The target is the protein component of bacterial ribonuclease P, the enzyme that trims the 5′ ends of precursor tRNAs. The site of interest takes in a helix near the N-terminus, several strands and their neighboring loops, and the binder is a 126-residue nanobody.

Target sequence: MNPLKGNKKIDFLFEKGVRFSSEFVRCVFLKQETDELFYVVSVPKKSFPRAVDRNKIKRRLREILRKNDGVFKKNGFGWYMIIYTHSSFVDFDLLDKDVCSLFKK

Starting nanobody: QVQLVESGGGSVQAGGSLRLSCAASGNTSSILLTGWFRQAPGKEREGVAALFSIYGIPYYADSVKGRFTVSLDNAKNTVYLQMNSLKPEDTALYYCAAEGPRHVVTQNPFSGFDYWGQGTQVTVSA

Structure prediction before any mutation:
């Protein structure tokens, strides 16, 4: 799973992407003609003013993404943005299950 | 748990401007998507503008693009809708809305809103 880089890609993702929401995260996905997954994780400063707290959540999300790339491959190849939308820390196992539920209907 | 209160509505002549405000209170820290909707008498409610606040990325309905601007003041938890070059067709009850906790799968930026204000009237005369 590769990092998604570039501000133009982020803008395009919000303009054209499909939004998936769950209890603790938001996902925006834009299909690309590729066989790779590209990702960016984000934690809002409003909810977590301290960088150490944001980096802790980002690290957990990246771990969850790496261990569950099969879930994302089944949904589609392309660009993924994962946004933490909860106002407090969540137990790792709950966050993992929540991320894996993003593409269920 | 989230309350939204609109203000700034009123009557103006065509070509005029109005600025709507939406003050949010309650548990607002996890809200990333806010929006403005409007409903004219006898018509369905329609999306006007939405804002992904974390990146400051707006989305506009085609009918208002170039005339309306949505923005956020994080310190005041207030979302604004600046409406310029108003037309009689813009006459409607305007609602502020915020995303809710429910699961959503959509390409439509005007979906997934569960919290709503009571609305503020905008009337544009010829």
């Amino acid at each position: 799973m590769n990092p998604l880089k570039g501000n133009k890609k982020i803008d395009f993702l919000f303009e054209k992407g499909v939004r998936f929401s769950s209890e603790f995260v938001r996902c925006v996905f834009l299909k690309q003609e590729t066989d790779e997954l590209f990702y960016v994780v984000s934690v809002p400063k409003k909810s977590f003013p301290r960088a150490v707290d944001r980096n802790k959540i980002k690290r957990r999300l990246r771990e969850i993404l790496r261990k569950n790339d099969g879930v994302f491959k089944k949904n589609g190849f392309g660009w993924y943005m994962i946004i933490y939308t909860h106002s407090s820390f969540v137990d790792f196992d709950l966050l993992d299950k929540d991320v894996c539920s993003l593409f269920k209907k | 748990q989230v309350q939204l209160v609109e203000s700034g509505g009123g009557s103006v002549q065509a070509g005029g401007s109005l600025r709507l405000s939406c003050a949010a209170s309650g548990n607002t820290s996890s809200i990333l998507l806010t929006g403005w909707f409007r409903q004219a008498p006898g018509k369905e409610r329609e999306g006007v503008a939405a804002l992904f606040s974390i990146y400051g990325i707006p989305y506009y309905a085609d009918s208002v693009k170039g005339r309306f601007t949505v923005s956020l003041d994080n310190a005041k938890n207030t979302v604004y809708l600046q409406m310029n070059s108003l037309k009689p067709e813009d006459t409607a009850l305007y609602y502020c809305a915020a995303e809710g906790p429910r699961h959503v799968v959509t390409q439509n930026p005007f979906s997934g809103f569960d919290y709503w204000g009571q609305g503020t009237q905008v009337t544009v005369s010829a």

Residues are numbered sequentially along each chain, without an antibody numbering scheme. All structures and binding outcomes here are computed, and none has been measured. Each mutant is built on and compared with the best design so far, called the reference.

At the outset, the nanobody's CDR1 rests against target Ile83, and its CDR2 covers target Ile10, Phe14 and Met81. CDR3 pairs backbone to backbone with the target strand at Arg19 and Ser21, and forms a salt bridge with target Arg26.

The predicted affinity conferred by L32I, E99D and V105P exceeds that of the starting design. In CDR1, Ile32 keeps leucine's contact with target Ile83 and also reaches Arg26. In CDR3, the shorter Asp99 preserves the salt bridge to that arginine, while Pro105 gives up valine's packing on target Phe20 and only grazes Val18. Binder Ser29 and Ser30 gain hydrogen bonds to target Thr85 and Arg26. A better-seated CDR1 may explain the gain, though no single mutation can claim it. This mutant becomes the reference.

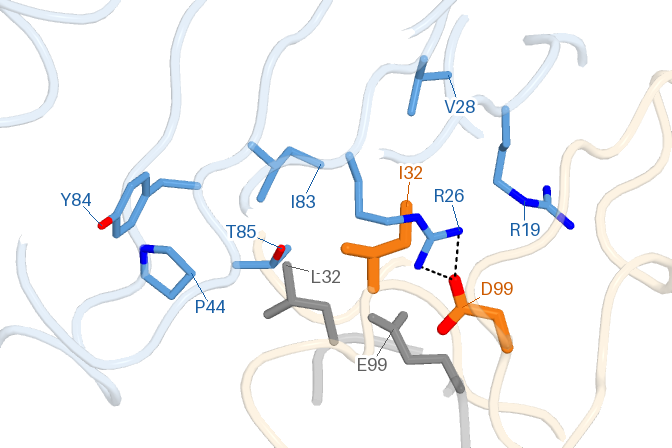
L32I and E99D near target Arg26 and Ile83, with old side chains in gray, new ones in orange and target residues in blue. Each close-up shows one of several predicted models, with close polar atoms joined by dashes; the discussion ignores those that don't recur across predictions.

Next come F52K, Y55H and V104L, and the resulting binder is predicted to be far looser than the reference. No reliable pose emerges. In the reference, CDR2's Phe52 and Tyr55 cover target Ile10, Phe14, Met81 and Ile83, while CDR3's Val104 hardly makes contact. Putting charged and polar groups on that greasy patch is a plausible cause.

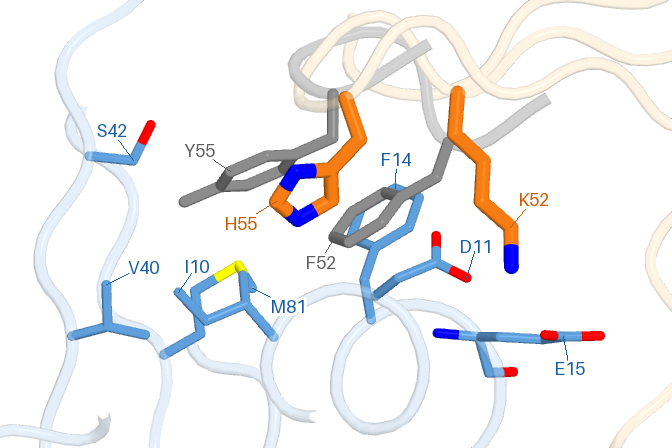
F52K and Y55H near target Ile10, Phe14 and Met81.

The S30T, I32F and G112N mutant is expected to lose affinity. Binder Thr30 keeps the backbone bond to target Arg26, and CDR3's Asn112, like the glycine, only brushes target Arg19. Binder Phe32 spreads onto target Phe14, Arg19 and Val28, but the Ser29 bond to target Thr85 disappears. The big ring may touch more surface while nudging CDR1 out of place.

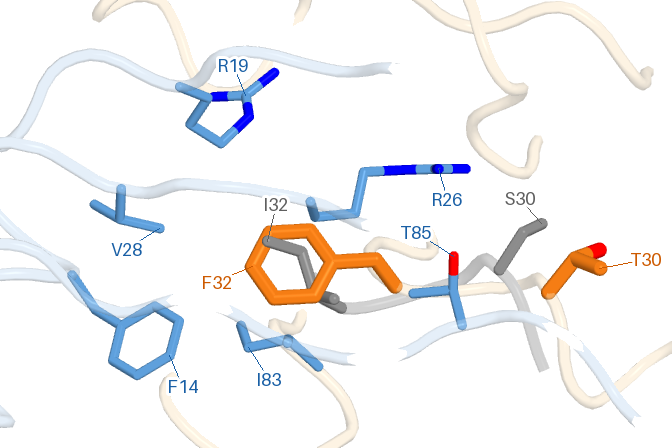
I32F and S30T near target Phe14, Arg26 and Ile83.

Swap in I32L, F52Y and Q107D, and the binder ends up much weaker in the prediction, with no dependable pose. Leu32 merely restores the starting residue. Tyr52 adds a hydroxyl to a ring lying on hydrophobic target residues, and Asp107 shortens and charges a CDR3 glutamine that bonded to the target's Lys16 backbone and leaned on Val18. Either could be costly.

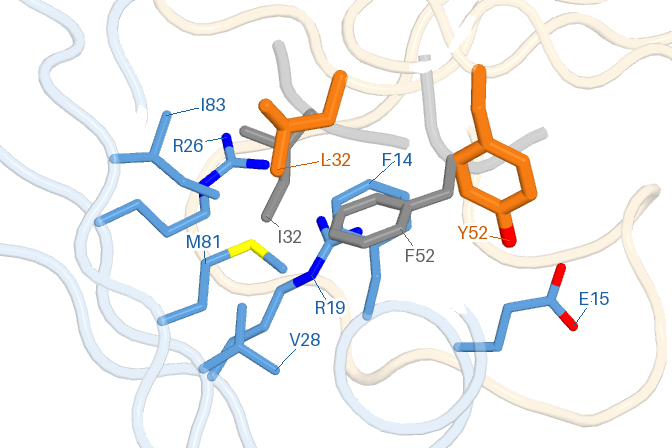
I32L and F52Y near target Phe14, Met81 and Ile83.

The S29G, Y59F and D99S mutant should bind far less tightly than the reference, and it too lacks a convincing pose. The binder sheds the Ser29 hydroxyl that bonded to target Thr85, the hydroxyl of CDR2's Tyr59 beside target Phe14 and Glu15, and the Asp99 charge that paired with target Arg26. Their separate costs are unknown.

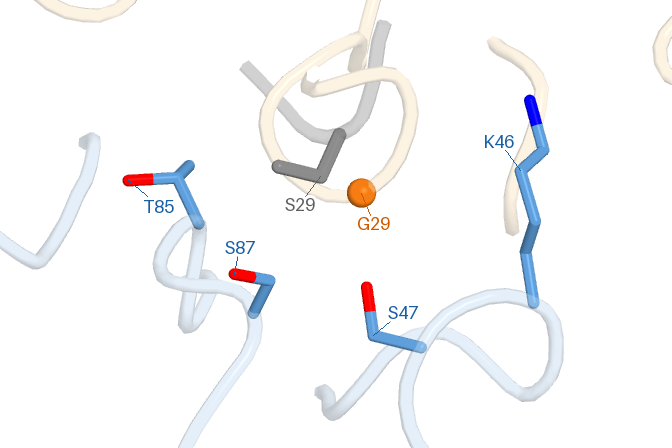
S29G near target Lys46, Thr85 and Ser87.

The computed affinity with D99E, P101G and S111Y, all in CDR3, roughly equals that of the reference. The longer Glu99 pairs with target Arg19 as well as Arg26, Gly101 stays marginal as the proline was, and Tyr111 keeps the backbone bond to target Arg19. The hydrogen bonds from binder Ser29 and Ser30 are lost, perhaps canceling the gains. The reference stays.

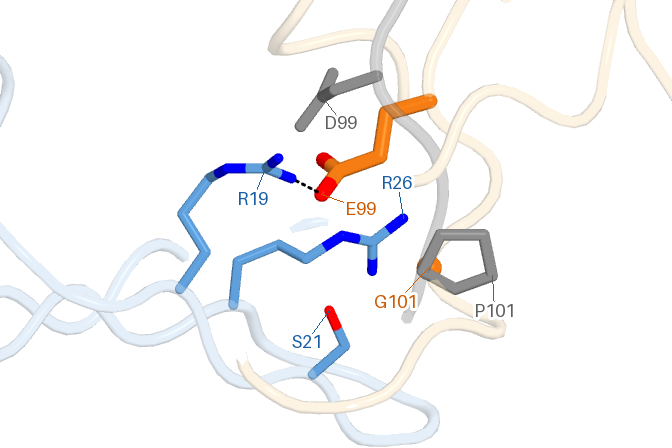
D99E and P101G near target Arg19, Ser21 and Arg26.

With G100H alone, the result is a tighter predicted binder than the reference. This CDR3 glycine made a backbone hydrogen bond to target Arg26, which the histidine scarcely touches. Instead, neighboring Pro101 now packs against the arginine. The benefit is probably indirect, since replacing glycine restricts the shapes a loop can take. G100H is carried forward.

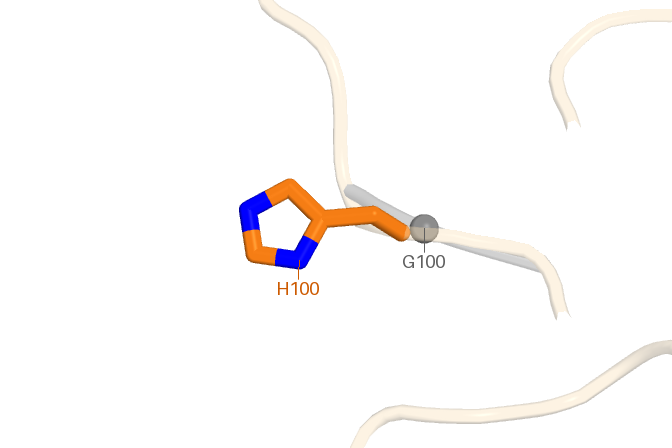
G100H, with no target residue close enough to be drawn.

The S111Q mutant is predicted to lose affinity. Its backbone bond to target Arg19 survives, but binder Ile32 and Asp99, which both engage that arginine in the current reference, let go of it. Binder Gln107 trades a bond to target Gly17 for packing on Val18. Glutamine may disturb the arrangement around the arginine, although size alone is a poor explanation, since tyrosine was tolerated here in combination.

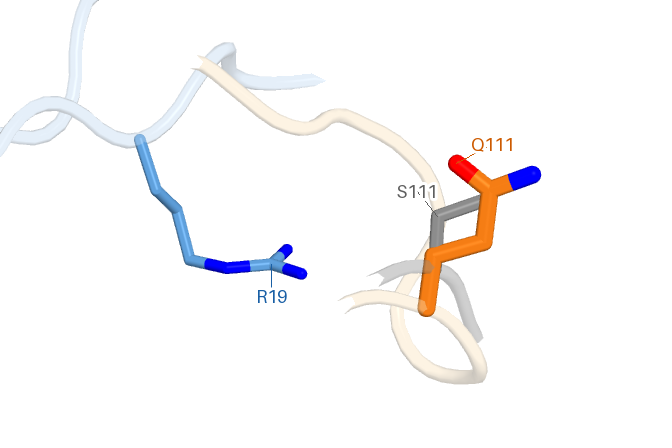
S111Q beside target Arg19.

Put in F52I, D99Y and Q107M, and the modeled binder ends up far weaker, without a trustworthy pose. Ile52 replaces the ring on the target's hydrophobic patch, Tyr99 cannot form salt bridges with target Arg19 and Arg26, and Met107 lacks the amide that bonded to the target backbone at Lys16 and Gly17. The lost polar partners are likely suspects.

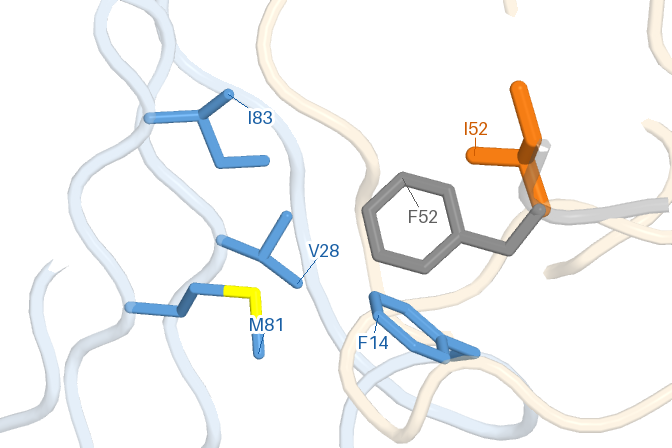
F52I, laid onto the earlier design's pose, near target Phe14, Met81 and Ile83.

The F52L, T106V and N108G mutant should bind more tightly than the reference, according to the prediction. Binder Leu52 keeps target Phe14 but releases Met81 and Ile83. Meanwhile, binder Ile54 gains packing on target Ser42 and Val43, and Tyr55 hydrogen-bonds to that serine. In CDR3, Val106 retains threonine's backbone pairing and packing with target Arg19. Gly108 gives up asparagine's contacts with target Leu13, Phe14 and Gly17, leaving a backbone bond to Arg19. Smaller side chains may let CDR2 settle more snugly, though the credit cannot be divided. All three mutations join the reference.

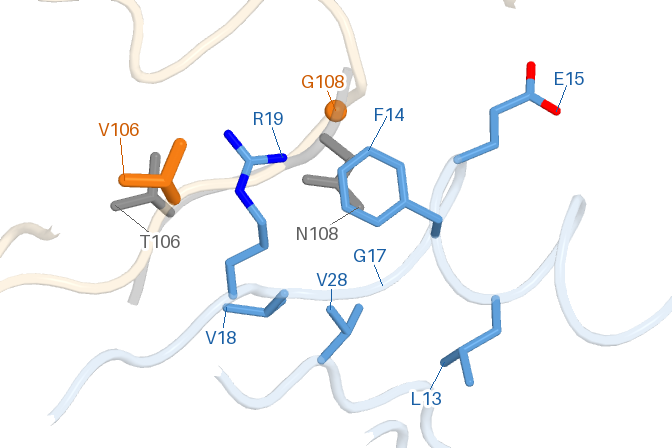
N108G and T106V near target Phe14, Gly17 and Arg19.

The predicted affinity conferred by P101Q trails far behind that of the reference. The binder's proline packed on target Arg26, whereas glutamine only skims it and Ser21. Proline's ring probably supplies both a contact surface and a fixed bend in CDR3. Glycine passed here earlier, but with other mutations and before His100 brought the proline into play.

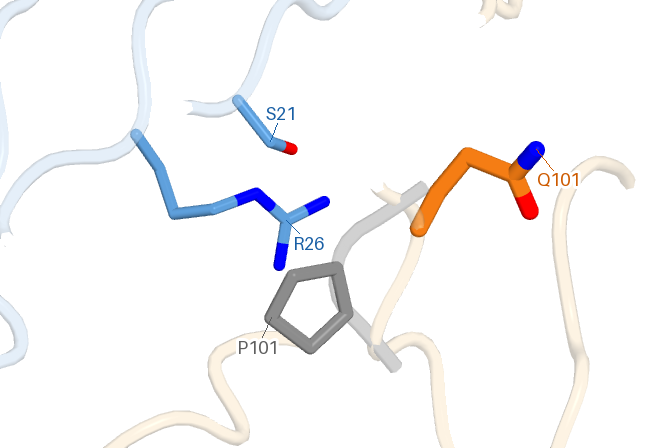
P101Q near target Ser21 and Arg26.

When Y55L is evaluated, the result is a far looser binder in the model. Binder Tyr55 packed on target Ile10, Ser42 and Met81 and hydrogen-bonded to the serine. Leucine retains only Met81, and neighboring Ile54 and Ile57 lose packing too. New CDR3 bonds to target Ser21 do not compensate. This spot seems to need the ring's reach and polar tip as well as hydrophobicity.

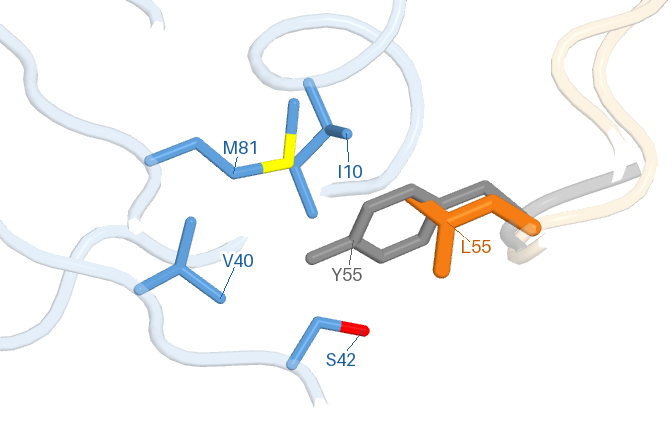
Y55L near target Ile10, Ser42 and Met81.

The Y55H, Y59F and P101V mutant is expected to lose affinity. Binder His55 keeps the bond to target Ser42 and the contact with Ile10, but misses Met81. Binder Phe59 still lies on target Phe14 and Glu15, yet cannot hydrogen-bond to Asp11 as the tyrosine now does. Binder Val101 shifts from target Arg26 to Ser21. Each substitute does only part of the old job.

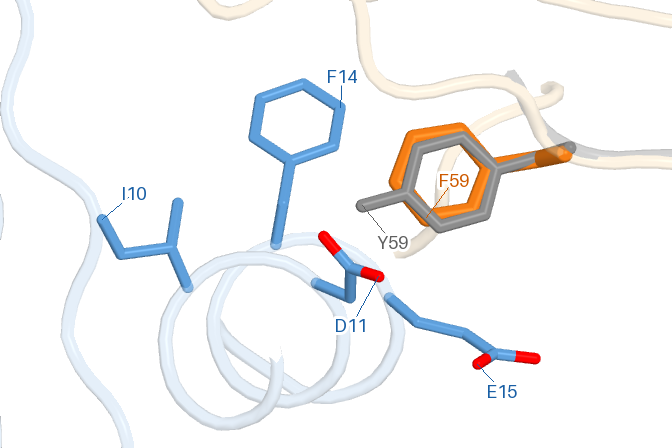
Y59F near target Asp11, Phe14 and Glu15.

Swap D99E, R102L and Q107E into CDR3, and the predicted binder ends up much weaker. Glu99 pairs with target Arg19 and Arg26, and position 102 remains peripheral. Glu107 still rests on target Val18 but loses the bond to the Lys16 backbone, plausibly because a carboxylate cannot donate to a carbonyl as an amide can. Binder Ile54 also slips off target Val43 and Ile83.

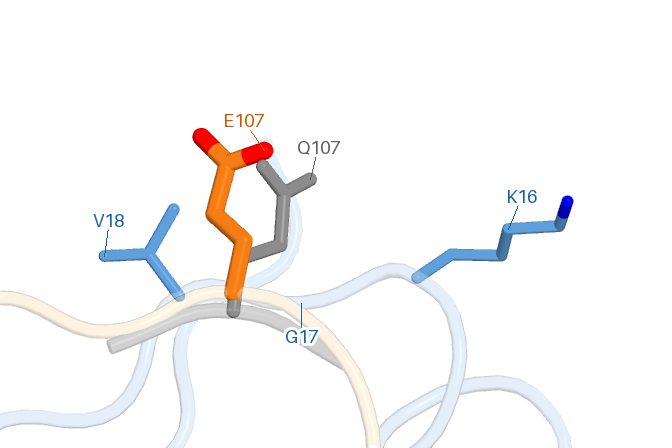
Q107E near target Lys16, Gly17 and Val18.

The L52F, I57L and G108P mutant should bind far less tightly than the reference. In CDR2, Phe52 regains target Met81 and Ile83, and Leu57 adds target Phe14 to its contacts with Ile10 and Asp11. Pro108 presses on target Glu15 through Gly17 but loses the backbone bond to Arg19. Binder Tyr59 and Gln107 also lose bonds to the target backbone. The extra packing apparently comes at the expense of hydrogen bonding.

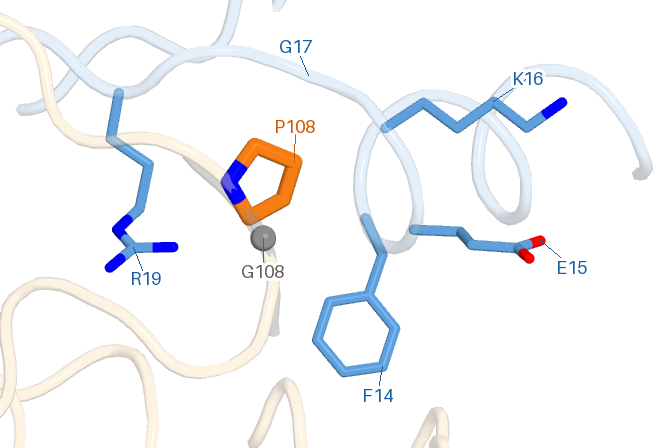
G108P near target Glu15, Lys16, Gly17 and Arg19.

The computed affinity with S29L, Y55I and D99A falls well short of the reference's. Binder position 29 is marginal before and after. Binder Ile55 touches target Met81 and Ile83 but abandons Ile10 and Ser42, and Ala99 loses the salt bridge to target Arg26 with nothing lasting in its place. Both losses echo earlier mutants.

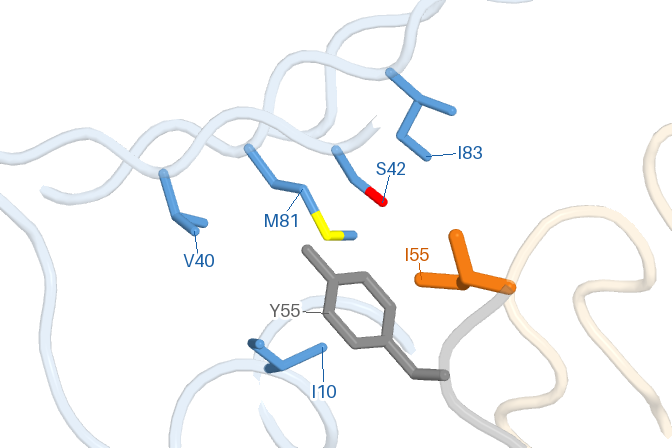
Y55I near target Ile10, Ser42, Met81 and Ile83.

With Y55L, I57L and S111F, the resulting binder is predicted to be far looser. Binder Leu57 matches isoleucine's contacts, and Phe111 keeps the backbone bond to target Arg19. Leu55 again holds only target Met81. Since Y55L alone caused a large predicted drop, it could account for this one.

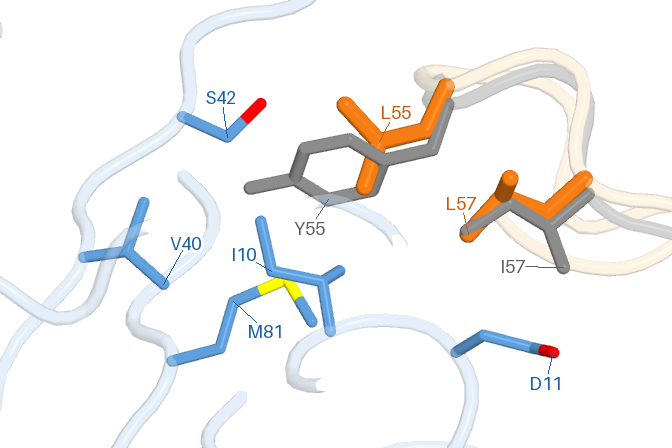
Y55L and I57L near target Ile10, Asp11 and Met81.

The L52R, Y59I and H100W mutant is predicted to lose a great deal of affinity. Binder Arg52 keeps target Phe14 and gains a salt bridge to Asp11, but Ile59 loses tyrosine's hold on both residues. Binder Trp100 stays at the fringe, and Ile54 comes away from target Ser42, Val43 and Pro44. The new charge pair seems a poor trade for CDR2's fit.

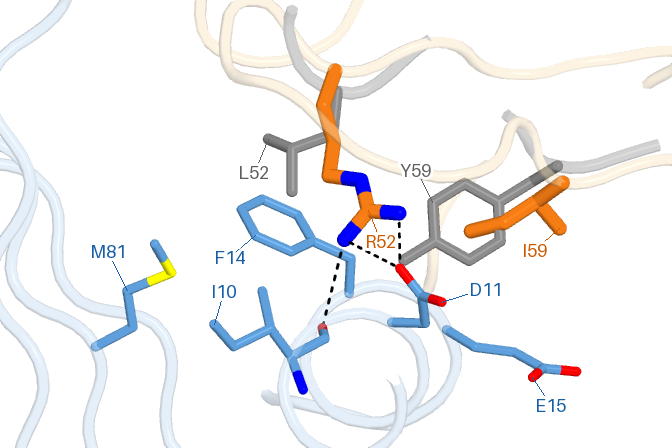
Y59I and L52R near target Asp11, Phe14 and Glu15.

The best design overall carries L32I, F52L, E99D, G100H, V105P, T106V and N108G. It has a confidently modeled interface and is predicted to bind far better than the starting nanobody.

Final nanobody: QVQLVESGGGSVQAGGSLRLSCAASGNTSSIILTGWFRQAPGKEREGVAALLSIYGIPYYADSVKGRFTVSLDNAKNTVYLQMNSLKPEDTALYYCAADHPRHVPVQGPFSGFDYWGQGTQVTVSA

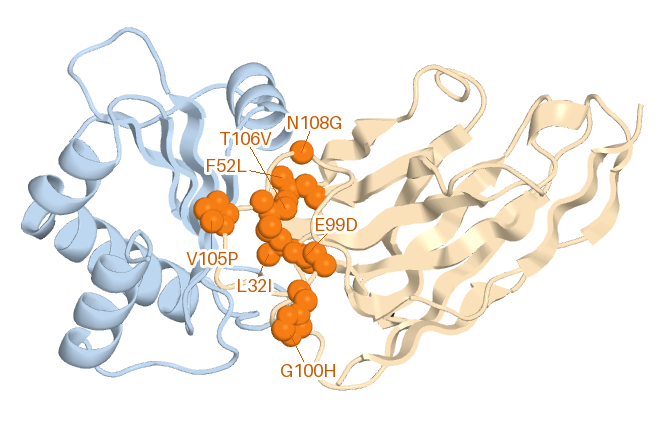
The final complex, with the target in pale blue, the binder in pale orange and side chains that differ from the start as orange spheres.

Against this target, the predictions favor a CDR2 that combines hydrophobic packing with well-placed hydroxyls. Binder Tyr55 has the clearest support, spanning target Ile10 and Met81 while bonding to Ser42. Binder Tyr59 appears to play a similar role at target Asp11 and Phe14. Around them, the favored design uses moderate aliphatic side chains: Leu52 on target Phe14, Ile54 along target Ser42 to Pro44, Ile57 on target Ile10, and CDR1's Ile32 on target Arg26 and Ile83.

In CDR3, the predictions favor an acid at position 99 and proline at 101 facing target Arg26, with histidine over glycine between them. They also favor backbone bonds from binder Val106, Gly108 and Ser111 to target Arg19, and the Gln107 amide beside the target's Lys16 backbone.

They disfavor aliphatic replacements for binder Tyr55 and glutamine at 101 or 111. More tentatively, since these changes came only in combination, they disfavor a charge at binder position 52, a neutral residue at 99, an acid at 107, and added bulk that gains contacts while dislodging its neighbors.